# Antibody swaps against a Bradyrhizobium DUF6894 family protein

The site on this DUF6894 family protein, from an unclassified Bradyrhizobium, posed a mixed chemical problem. Acidic helical residues (Glu30, Asp37, Asp41, Asp45) lay among hydrophobic ones (Val34, Leu38, Val42), beside strands bearing nonpolar groups and both kinds of charge. A binder had to cover the greasy surface without stranding those charges.

Target sequence: MPRYVFRIRQGTYSSDVHVDLADHDAAWHEGAKVCSDLIRDVVEDLKDSPEWRLEVSDEADEPLYLFRLTAETFKKE

Starting antibody Fv: VH: EVKLVESGGGLVAPGGSLKLSCAASGFTRRAIIESWVRQTPEKRLEWVAYILAGSSIKYYPDTVKGRFTISRDNAKNTLYLQMSSLKSEDTAIYYCIRRYLAEIYWGQGTTLTVSS VL: DVLMTQTPLSLPVSLGDQASISCRSSQTLLTSYGDNLLEWYLQKPGQSPKLLIYRASNRQSGVPDRFSGSGSGTDFTLKISRVEAEDLGVYYCFQSAHQPRTFGGGTKLEIK

Predicted starting complex, target first:
């Protein structure tokens, strides 16, 4: 079973989660599930840490998918 | 006020089965990773299972693969470890762990003893 | 499995001393994107482990600045600039760069 790396990043945090999945399409779907499950909590953090990333790579570290949530504040005072 | 409480440990004969539970309370944020880590009588720490948020992705090292199953009940906010074919080497304190980025919480541990 | 070797196994100190604990891994913990996936934990007597340092050198919130982590690749060090009584216990390094995720064997920091 092919191995994938799910790389979670926000602010000064990063972590690799290694997973065995059937193929690239399975990796996309599992990445989407992670994002969907966490989206409310991620959005709450974006004001202070404005980018959250889930990067999906194959075992050769070639990038396949990027799920990215960002928030921008447009300030004029 | 966040709390993780493990339960279900005890004394089991070799070849036996046992299910551990970890009840979470007071958390306002979902975990990215939930895990079981055990500490042997020699004080070695071993990661024995994890489950990734929102997904069926689970990981087991070869030492427990096929014998242990991690699962989660979101409605009860409870993590489980089903253990079977237990060996004396499985004797340990079992901690549950809940992690969101750098925020990490460990429970107090529950003790499994595998002995005849 | 990635072997994590800590030295020393026991480190007797007097309060106020500097302490230094080494962790070596059998494979690099430096990822292709430049992060060392190495953590340090302290387990005080009767307690579960607590995170001190993540990504080799970042202090967890609430950890005093007398704790510092350094190193890259396969060689890592935790330093305590002035040991206090609350620092006593067993220190573990931990890697999440490779599966299975593995801990070092521990270093007991204790009073001389």
């Amino acid at each position: 079973m092919p191995r994938y790396v799910f790389r979670i990043r926000q602010g000064t945090y990063s972590s690799d989660v290694h997973v065995d999945l059937a193929d690239h399409d399975a990796a996309w779907h599992e990445g989407a599930k992670v994002c969907s499950d966490l989206i409310r909590d991620v959005v709450e953090d974006l004001k202070d840490s404005p980018e959250w990333r889930l990067e999906v790579s194959d075992e050769a570290d070639e990038p396949l998918y990027l799920f990215r949530l960002t928030a921008e504040t447009f300030k004029k005072e | 006020e966040v709390k993780l409480v493990e339960s279900g440990g005890g004394l089991v004969a070799p070849g036996g089965s046992l299910k551990l539970s970890c009840a979470a309370s007071g958390f306002t944020r979902r975990a990215i990773i939930e895990s079981w880590v055990r500490q042997t009588p020699e004080k070695r720490l071993e990661w024995v299972a994890y489950i990734l948020a929102g997904s069926s992705i689970k990981y087991y090292p070869d030492t427990v693969k096929g014998r242990f199953t991690i699962s989660r009940d979101n409605a009860k906010n409870t993590l489980y470890l089903q253990m079977s074919s237990l060996k004396s080497e499985d004797t340990a304190i079992y901690y549950c762990i809940r992690r969101y980025l750098a925020e990490i919480y460990w429970g107090q541990g529950t003790t499994l003893t595998v002995s005849s | 499995d990635v072997l994590m070797t800590q030295t020393p196994l026991s480190l007797p100190v007097s309060l106020g001393d500097q302490a230094s604990i080494s962790c070596r891994s059998s494979q690099t913990l430096l990822t292709s994107y430049g992060d060392n996936l190495l953590e340090w934990y302290l387990q005080k007597p009767g307690q579960s482990p607590k995170l001190l340092i993540y990504r080799a050198s970042n202090r967890q919130s609430g950890v005093p600045d007398r704790f510092s982590g350094s190193g890259s690749g396969t060689d890592f060090t935790l330093k305590i600039s002035r040991v206090e009584a609350e620092d006593l216990g067993v220190y573990y390094c931990f890697q999440s760069a490779h599966q299975p995720r593995t801990f070092g064997g521990g270093t007991k920091l204790e009073i001389k």

All structures and binding effects here were predicted by computation, not measured in a laboratory. Numbering runs sequentially along each chain. Antibody residues are labelled heavy or light, and unlabelled residues belong to the target.

## 1. Light T31N

The predicted verdict on light T31N was a gain. In CDR-L1, light Thr31 had only grazed Asp16, whereas asparagine lay against it and formed a hydrogen bond. The amide probably offered the carboxylate a better-placed donor. This mutant became the running best.

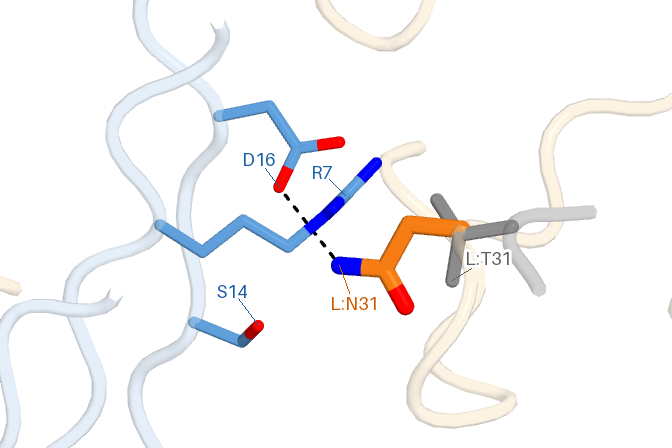
Light T31N is shown near Arg7, Ser14 and Asp16, with the old side chain gray, the new one orange and target residues blue. In every panel, a dashed line is a polar contact in that particular model; only those that persist from model to model count as bonds in the text.

## 2. Heavy R30I and G54N, light Y54S and N58T

Our model estimated that these four swaps diminished binding. Heavy Ile30 touched Asp37 and Leu38 but gave up arginine's salt bridge to Asp37, and heavy Asn54 lost glycine's backbone hydrogen bond to that aspartate. Light Ser54 surrendered tyrosine's contacts with Thr12 and Tyr13, while light Thr58 made no lasting contact. Any of these losses could have contributed.

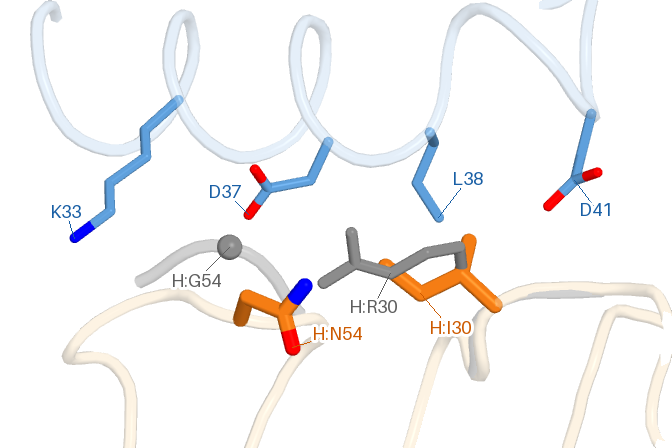
Heavy R30I and G54N are shown with Lys33, Asp37, Leu38 and Asp41.

## 3. Heavy S56M and I57M, light D35K and A97S

Under these swaps, the modelled interface became much weaker. Light Asp35 had paired with Arg9 and hydrogen-bonded to Ser14. Lysine did neither, making the charge reversal a plausible cause. Heavy Met57 kept isoleucine's contacts and added Leu21, while heavy Met56 and light Ser97 stayed peripheral.

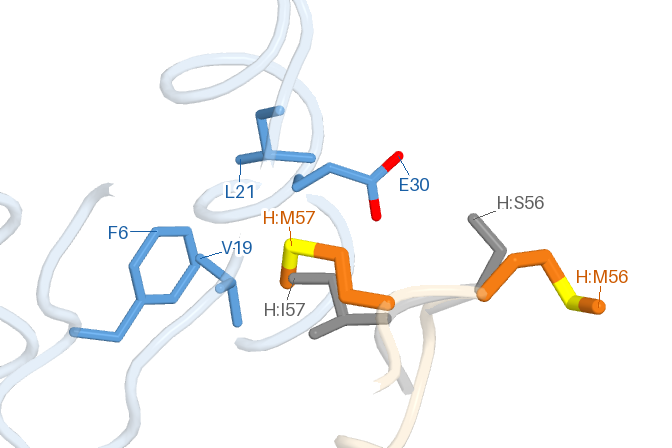
Heavy I57M and S56M are shown with Phe6, Val19, Leu21 and Glu30.

## 4. Light A97L

Light A97L was predicted to be unfavorable for binding. Alanine in CDR-L3 had scarcely reached His18, and leucine gained a backbone hydrogen bond to it. The contacts did not explain the loss.

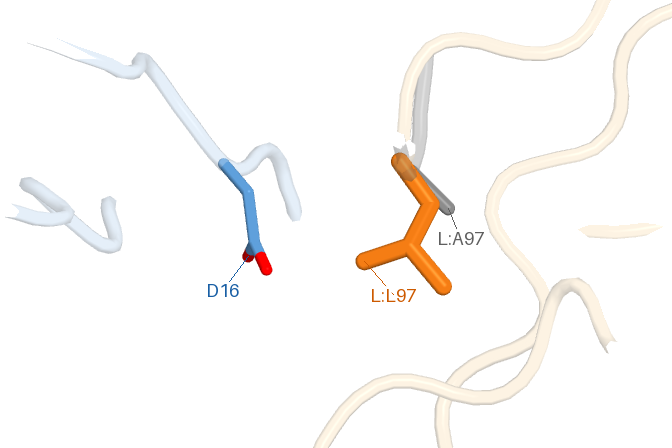
Light A97L is shown with Asp16.

## 5. Heavy I32L and L101Y, light Y33E and Q99E

For these four swaps, the computed verdict was a loss. Heavy Tyr101 covered more strand surface than leucine and hydrogen-bonded to Trp52, while heavy residue 32 shifted from Leu38 to Ile8. Light Glu33 traded tyrosine's hydrogen bonds to Arg53 and Glu55 for a salt bridge with Arg9, near the like charge of Glu55. Light Glu99 still touched His18. Heavy Tyr100 lost its hold on Asp41 and Val42, which may have offset the new contacts.

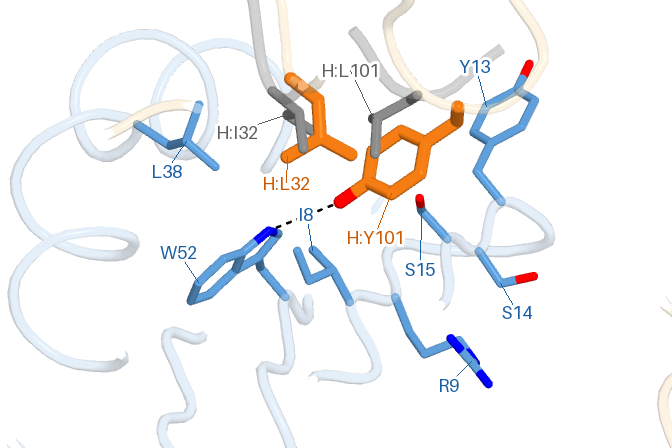
Heavy L101Y and I32L are shown with Ile8, Arg9, Tyr13, Ser14, Ser15, Leu38 and Trp52.

## 6. Heavy S56R

Our model estimated that heavy S56R left binding about unchanged. Like serine, arginine at this CDR-H2 position only brushed Glu30, so the added charge found no salt bridge. The swap was not kept.

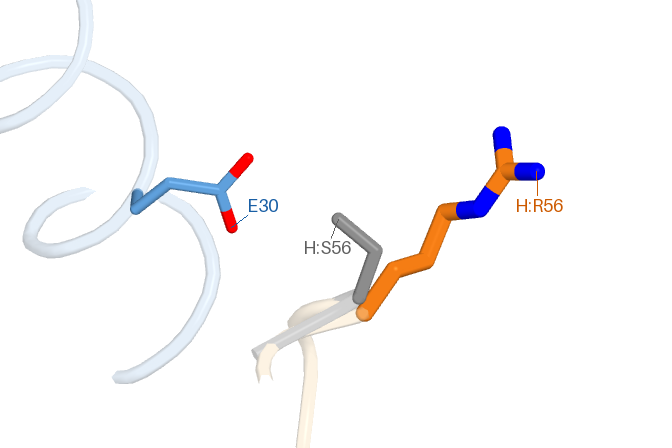
Heavy S56R is shown with Glu30.

## 7. Heavy R30W

Under heavy R30W, the predicted interface became weaker. Tryptophan rested on Leu38 and preserved the backbone hydrogen bond to Asp41, but the salt bridge to Asp37 disappeared. This lone CDR-H1 swap suggested that hydrophobic contact was a poor substitute for arginine's charge pairing.

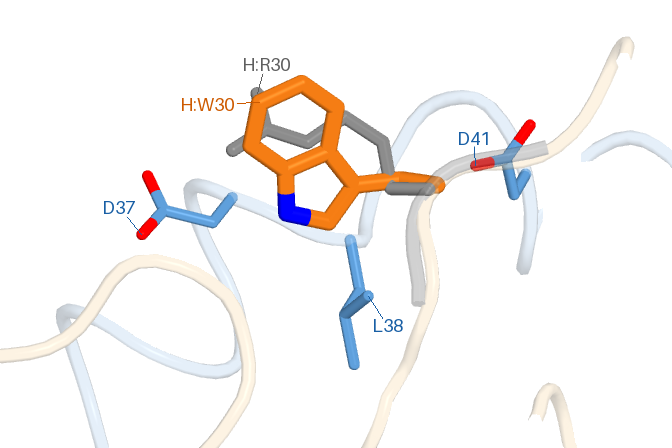
Heavy R30W is shown with Asp37, Leu38 and Asp41.

## 8. Heavy Y50G, light Y33F, L37F and R55Y

This set was computed to be strongly unfavorable for binding. Heavy Gly50 abandoned Val17 and the His18 backbone, although heavy Tyr59 took over both contacts. Light Phe33, lacking a hydroxyl, lost the hydrogen bonds to Arg53 and Glu55. Light Phe37 kept Asp16 but not Ser14 or Ser15, and light Tyr55 moved from Thr12 to Ser14. No single cause could be separated.

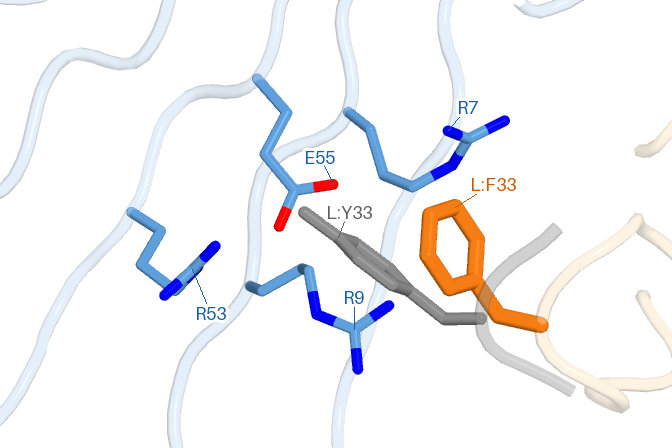
Light Y33F is shown with Arg7, Arg9, Arg53 and Glu55.

## 9. Heavy I32L and L101F, light A97L

The predicted verdict on these three swaps was a gain. In CDR-H3, heavy Phe101 kept leucine's contacts with Gln10 and Tyr13 and added Ile8, Val42 and Trp52, apparently filling a hydrophobic patch between helix and strands. Heavy Leu32 moved from Leu38 to Ile8 and Tyr13, and neighboring heavy Tyr100 gained hydrogen bonds to Asp41 and Asp45. Light Leu97, unfavorable alone, now touched Asp16 as well as His18. All three entered the running best, with their individual shares unresolved.

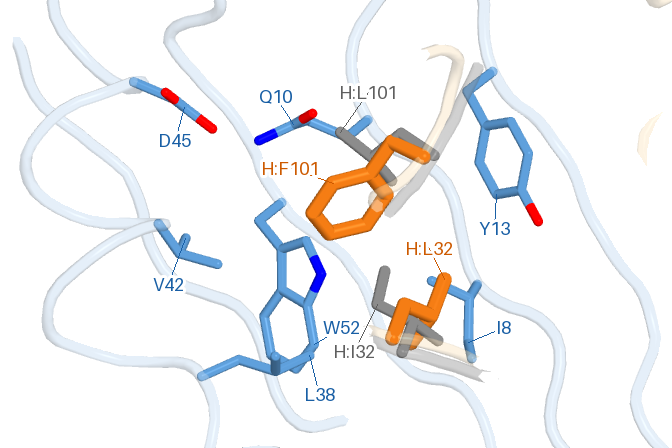
Heavy L101F and I32L are shown with Ile8, Gln10, Tyr13, Leu38, Val42, Asp45 and Trp52.

## 10. Heavy T28K, G54Y and F101L, light L37Y

Our model estimated that these swaps sharply diminished binding. Returning heavy residue 101 to leucine forfeited Ile8, Val42 and Trp52, a likely contributor. Light Tyr37 added hydrogen bonds to Ser14 and Asp16 without rescuing the mutant. Heavy Lys28 and heavy Tyr54 only skimmed the helix.

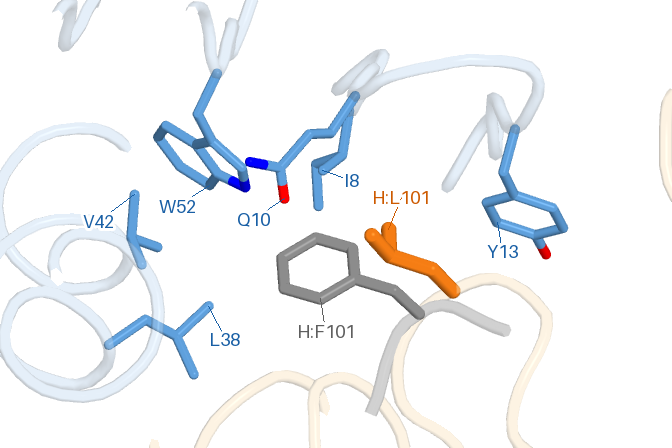
Heavy F101L is shown with Ile8, Gln10, Tyr13, Leu38, Val42 and Trp52.

## 11. Heavy R30S and I57L, light D35E

Under these swaps, the computed interface became far weaker. Heavy Ser30 hydrogen-bonded to Asp41 but lost all of arginine's contacts with Asp37. Heavy Leu57 retained Phe6, Val19 and Glu30 and added Leu21, while light Glu35 preserved the bonds to Arg9 and Ser14. The missing arginine was therefore the clearest suspect.

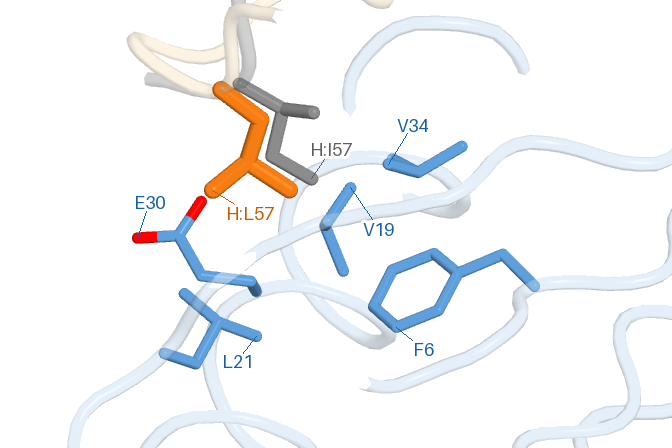
Heavy I57L is shown with Phe6, Val19, Leu21, Glu30 and Val34.

## 12. Heavy R29A, I57V and F101M

This trio was predicted to be unfavorable for binding. Each swap shed contacts: heavy Ala29 lost Asp41 and the Asp45 salt bridge, heavy Val57 lost Phe6, and heavy Met101 lost Gln10 and Val42. Heavy Arg30 also switched its salt bridge from Asp37 to Glu44.

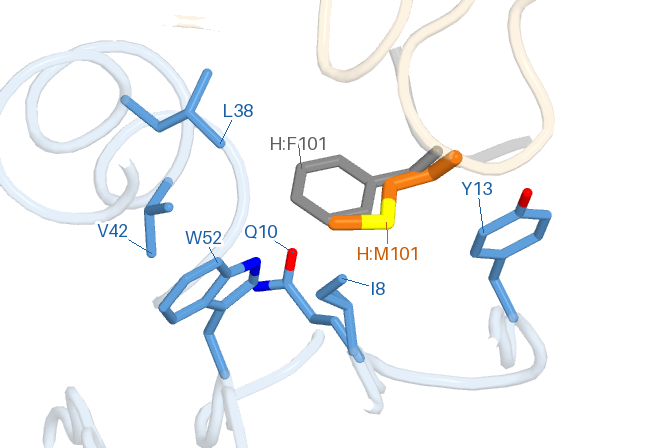
Heavy F101M is shown with Ile8, Gln10, Tyr13, Leu38, Val42 and Trp52.

## 13. Heavy R30K, L32I and S56P, light Q99E

The modelled verdict on these swaps was a large loss. Heavy Lys30 kept the Asp37 salt bridge but not arginine's hydrogen bond to its backbone. Heavy Ile32 exchanged Tyr13 for Leu38, heavy Pro56 lost a hydrogen bond that serine had by now formed to Glu30, and light Glu99 stayed on His18. These modest changes did not readily explain so large a drop.

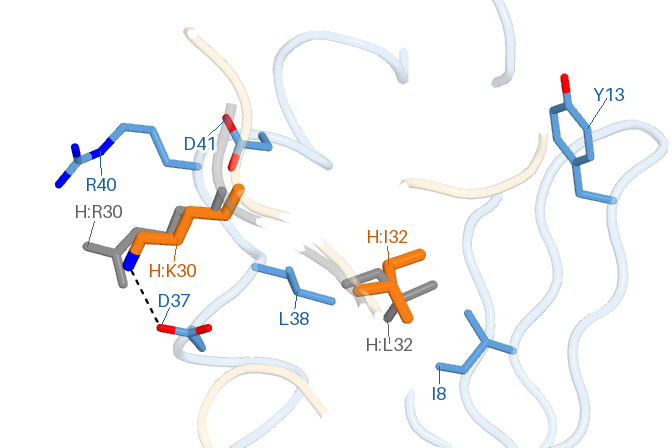
Heavy R30K and L32I are shown with Ile8, Tyr13, Asp37, Leu38, Arg40 and Asp41.

## 14. Heavy T28I, R29S and S56N, light Y33F

Our model estimated that these swaps greatly diminished binding. Heavy Ile28 and heavy Ser29 had no stable target contact, and heavy Arg30 left Asp37 for Asp45, the former partner of heavy Arg29. One cation apparently could not serve both aspartates. Heavy Asn56 and light Phe33 also lost hydrogen bonds, to Glu30 and Arg53 respectively.

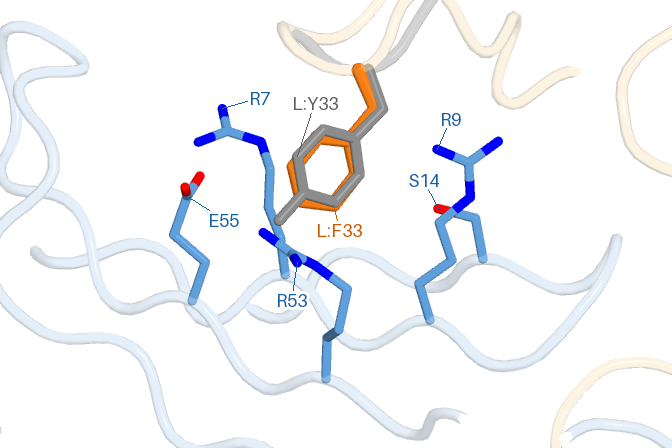
Light Y33F is shown with Arg7, Arg9, Ser14, Arg53 and Glu55.

## 15. Heavy R29K, light Y33D, N58Y and Q99E

Under these swaps, the predicted interface became stronger. Heavy Lys29 preserved the Asp41 contact and Asp45 salt bridge, while light Tyr58 and light Glu99 stayed on Thr12 and His18 respectively. Light Asp33 gave up tyrosine's contacts with Arg9, Arg53 and Glu55 and lay against Arg7. Nearby arginines may have suited its charge, but Glu55 was also close, and the contacts did not clearly explain the gain. This mutant became the running best.

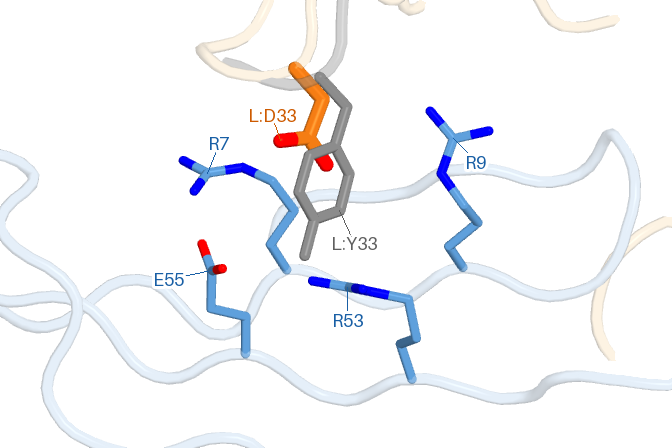
Light Y33D is shown with Arg7, Arg9, Arg53 and Glu55.

## 16. Heavy S56H, R99F and F101N

These swaps were predicted to be strongly unfavorable for binding. The mutant could not be placed reliably on the target, so its contacts were unknown. Previously, heavy Ser56 had grazed Glu30, heavy Arg99 had leaned on Tyr13, and heavy Phe101 had covered the hydrophobic patch, which a small polar asparagine would probably suit poorly.

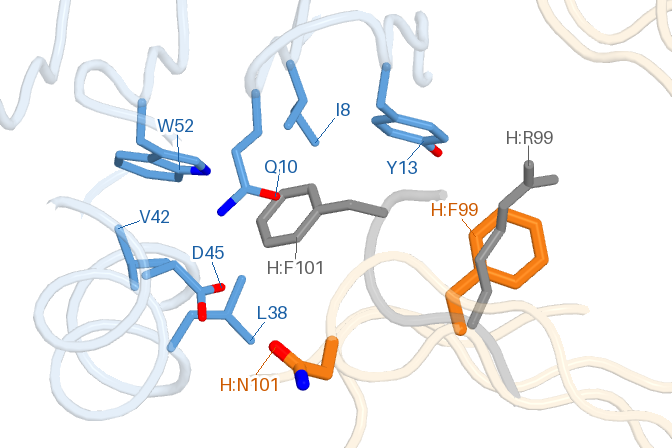
Heavy F101N and R99F, laid onto the earlier design's pose, are shown with Ile8, Gln10, Tyr13, Leu38, Val42, Asp45 and Trp52.

## Final design and target preferences

Mutant 15 was the best overall, with a confidently modelled interface and far better predicted binding than the start. It carried heavy R29K, I32L and L101F, and light T31N, Y33D, N58Y, A97L and Q99E.

Final sequence: VH: EVKLVESGGGLVAPGGSLKLSCAASGFTKRALIESWVRQTPEKRLEWVAYILAGSSIKYYPDTVKGRFTISRDNAKNTLYLQMSSLKSEDTAIYYCIRRYFAEIYWGQGTTLTVSS VL: DVLMTQTPLSLPVSLGDQASISCRSSQTLLNSDGDNLLEWYLQKPGQSPKLLIYRASYRQSGVPDRFSGSGSGTDFTLKISRVEAEDLGVYYCFQSLHEPRTFGGGTKLEIK

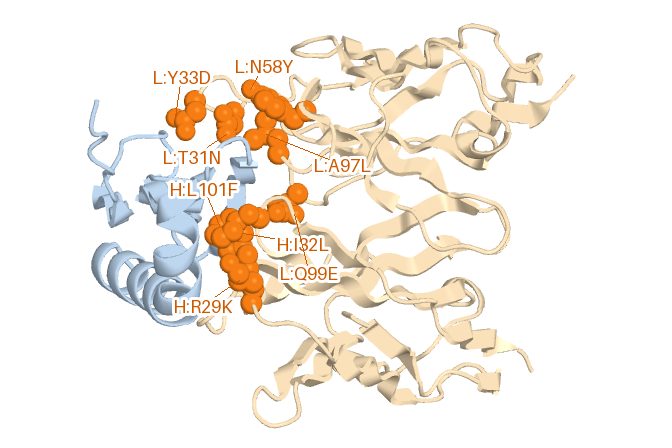
The final complex is shown with the target pale blue, the binder pale orange and side chains differing from the start as orange spheres.

Along the acidic helix, the predictions favored two cations, lysine or arginine at heavy 29 for Asp45 and arginine at heavy 30 for Asp37, with heavy Tyr100 hydrogen-bonding nearby. Around Ile8, Tyr13, Val42 and Trp52, they favored heavy Phe101 together with heavy Leu32. Heavy Tyr50, Leu52 and Ile57 covered Val17, Val34, Phe6 and Val19 in every running best, though none was tested alone.

On the polar strands, the predictions favored an amide at light 31 for Asp16 and were consistent with keeping an acid at light 35 for Arg9 and tyrosine at light 54 for Thr12. They argued against replacing heavy Arg30 and, on evidence from combined swaps only, against uncharged residues at heavy 29, smaller or more polar residues at heavy 101, phenylalanine at light 33 and lysine at light 35.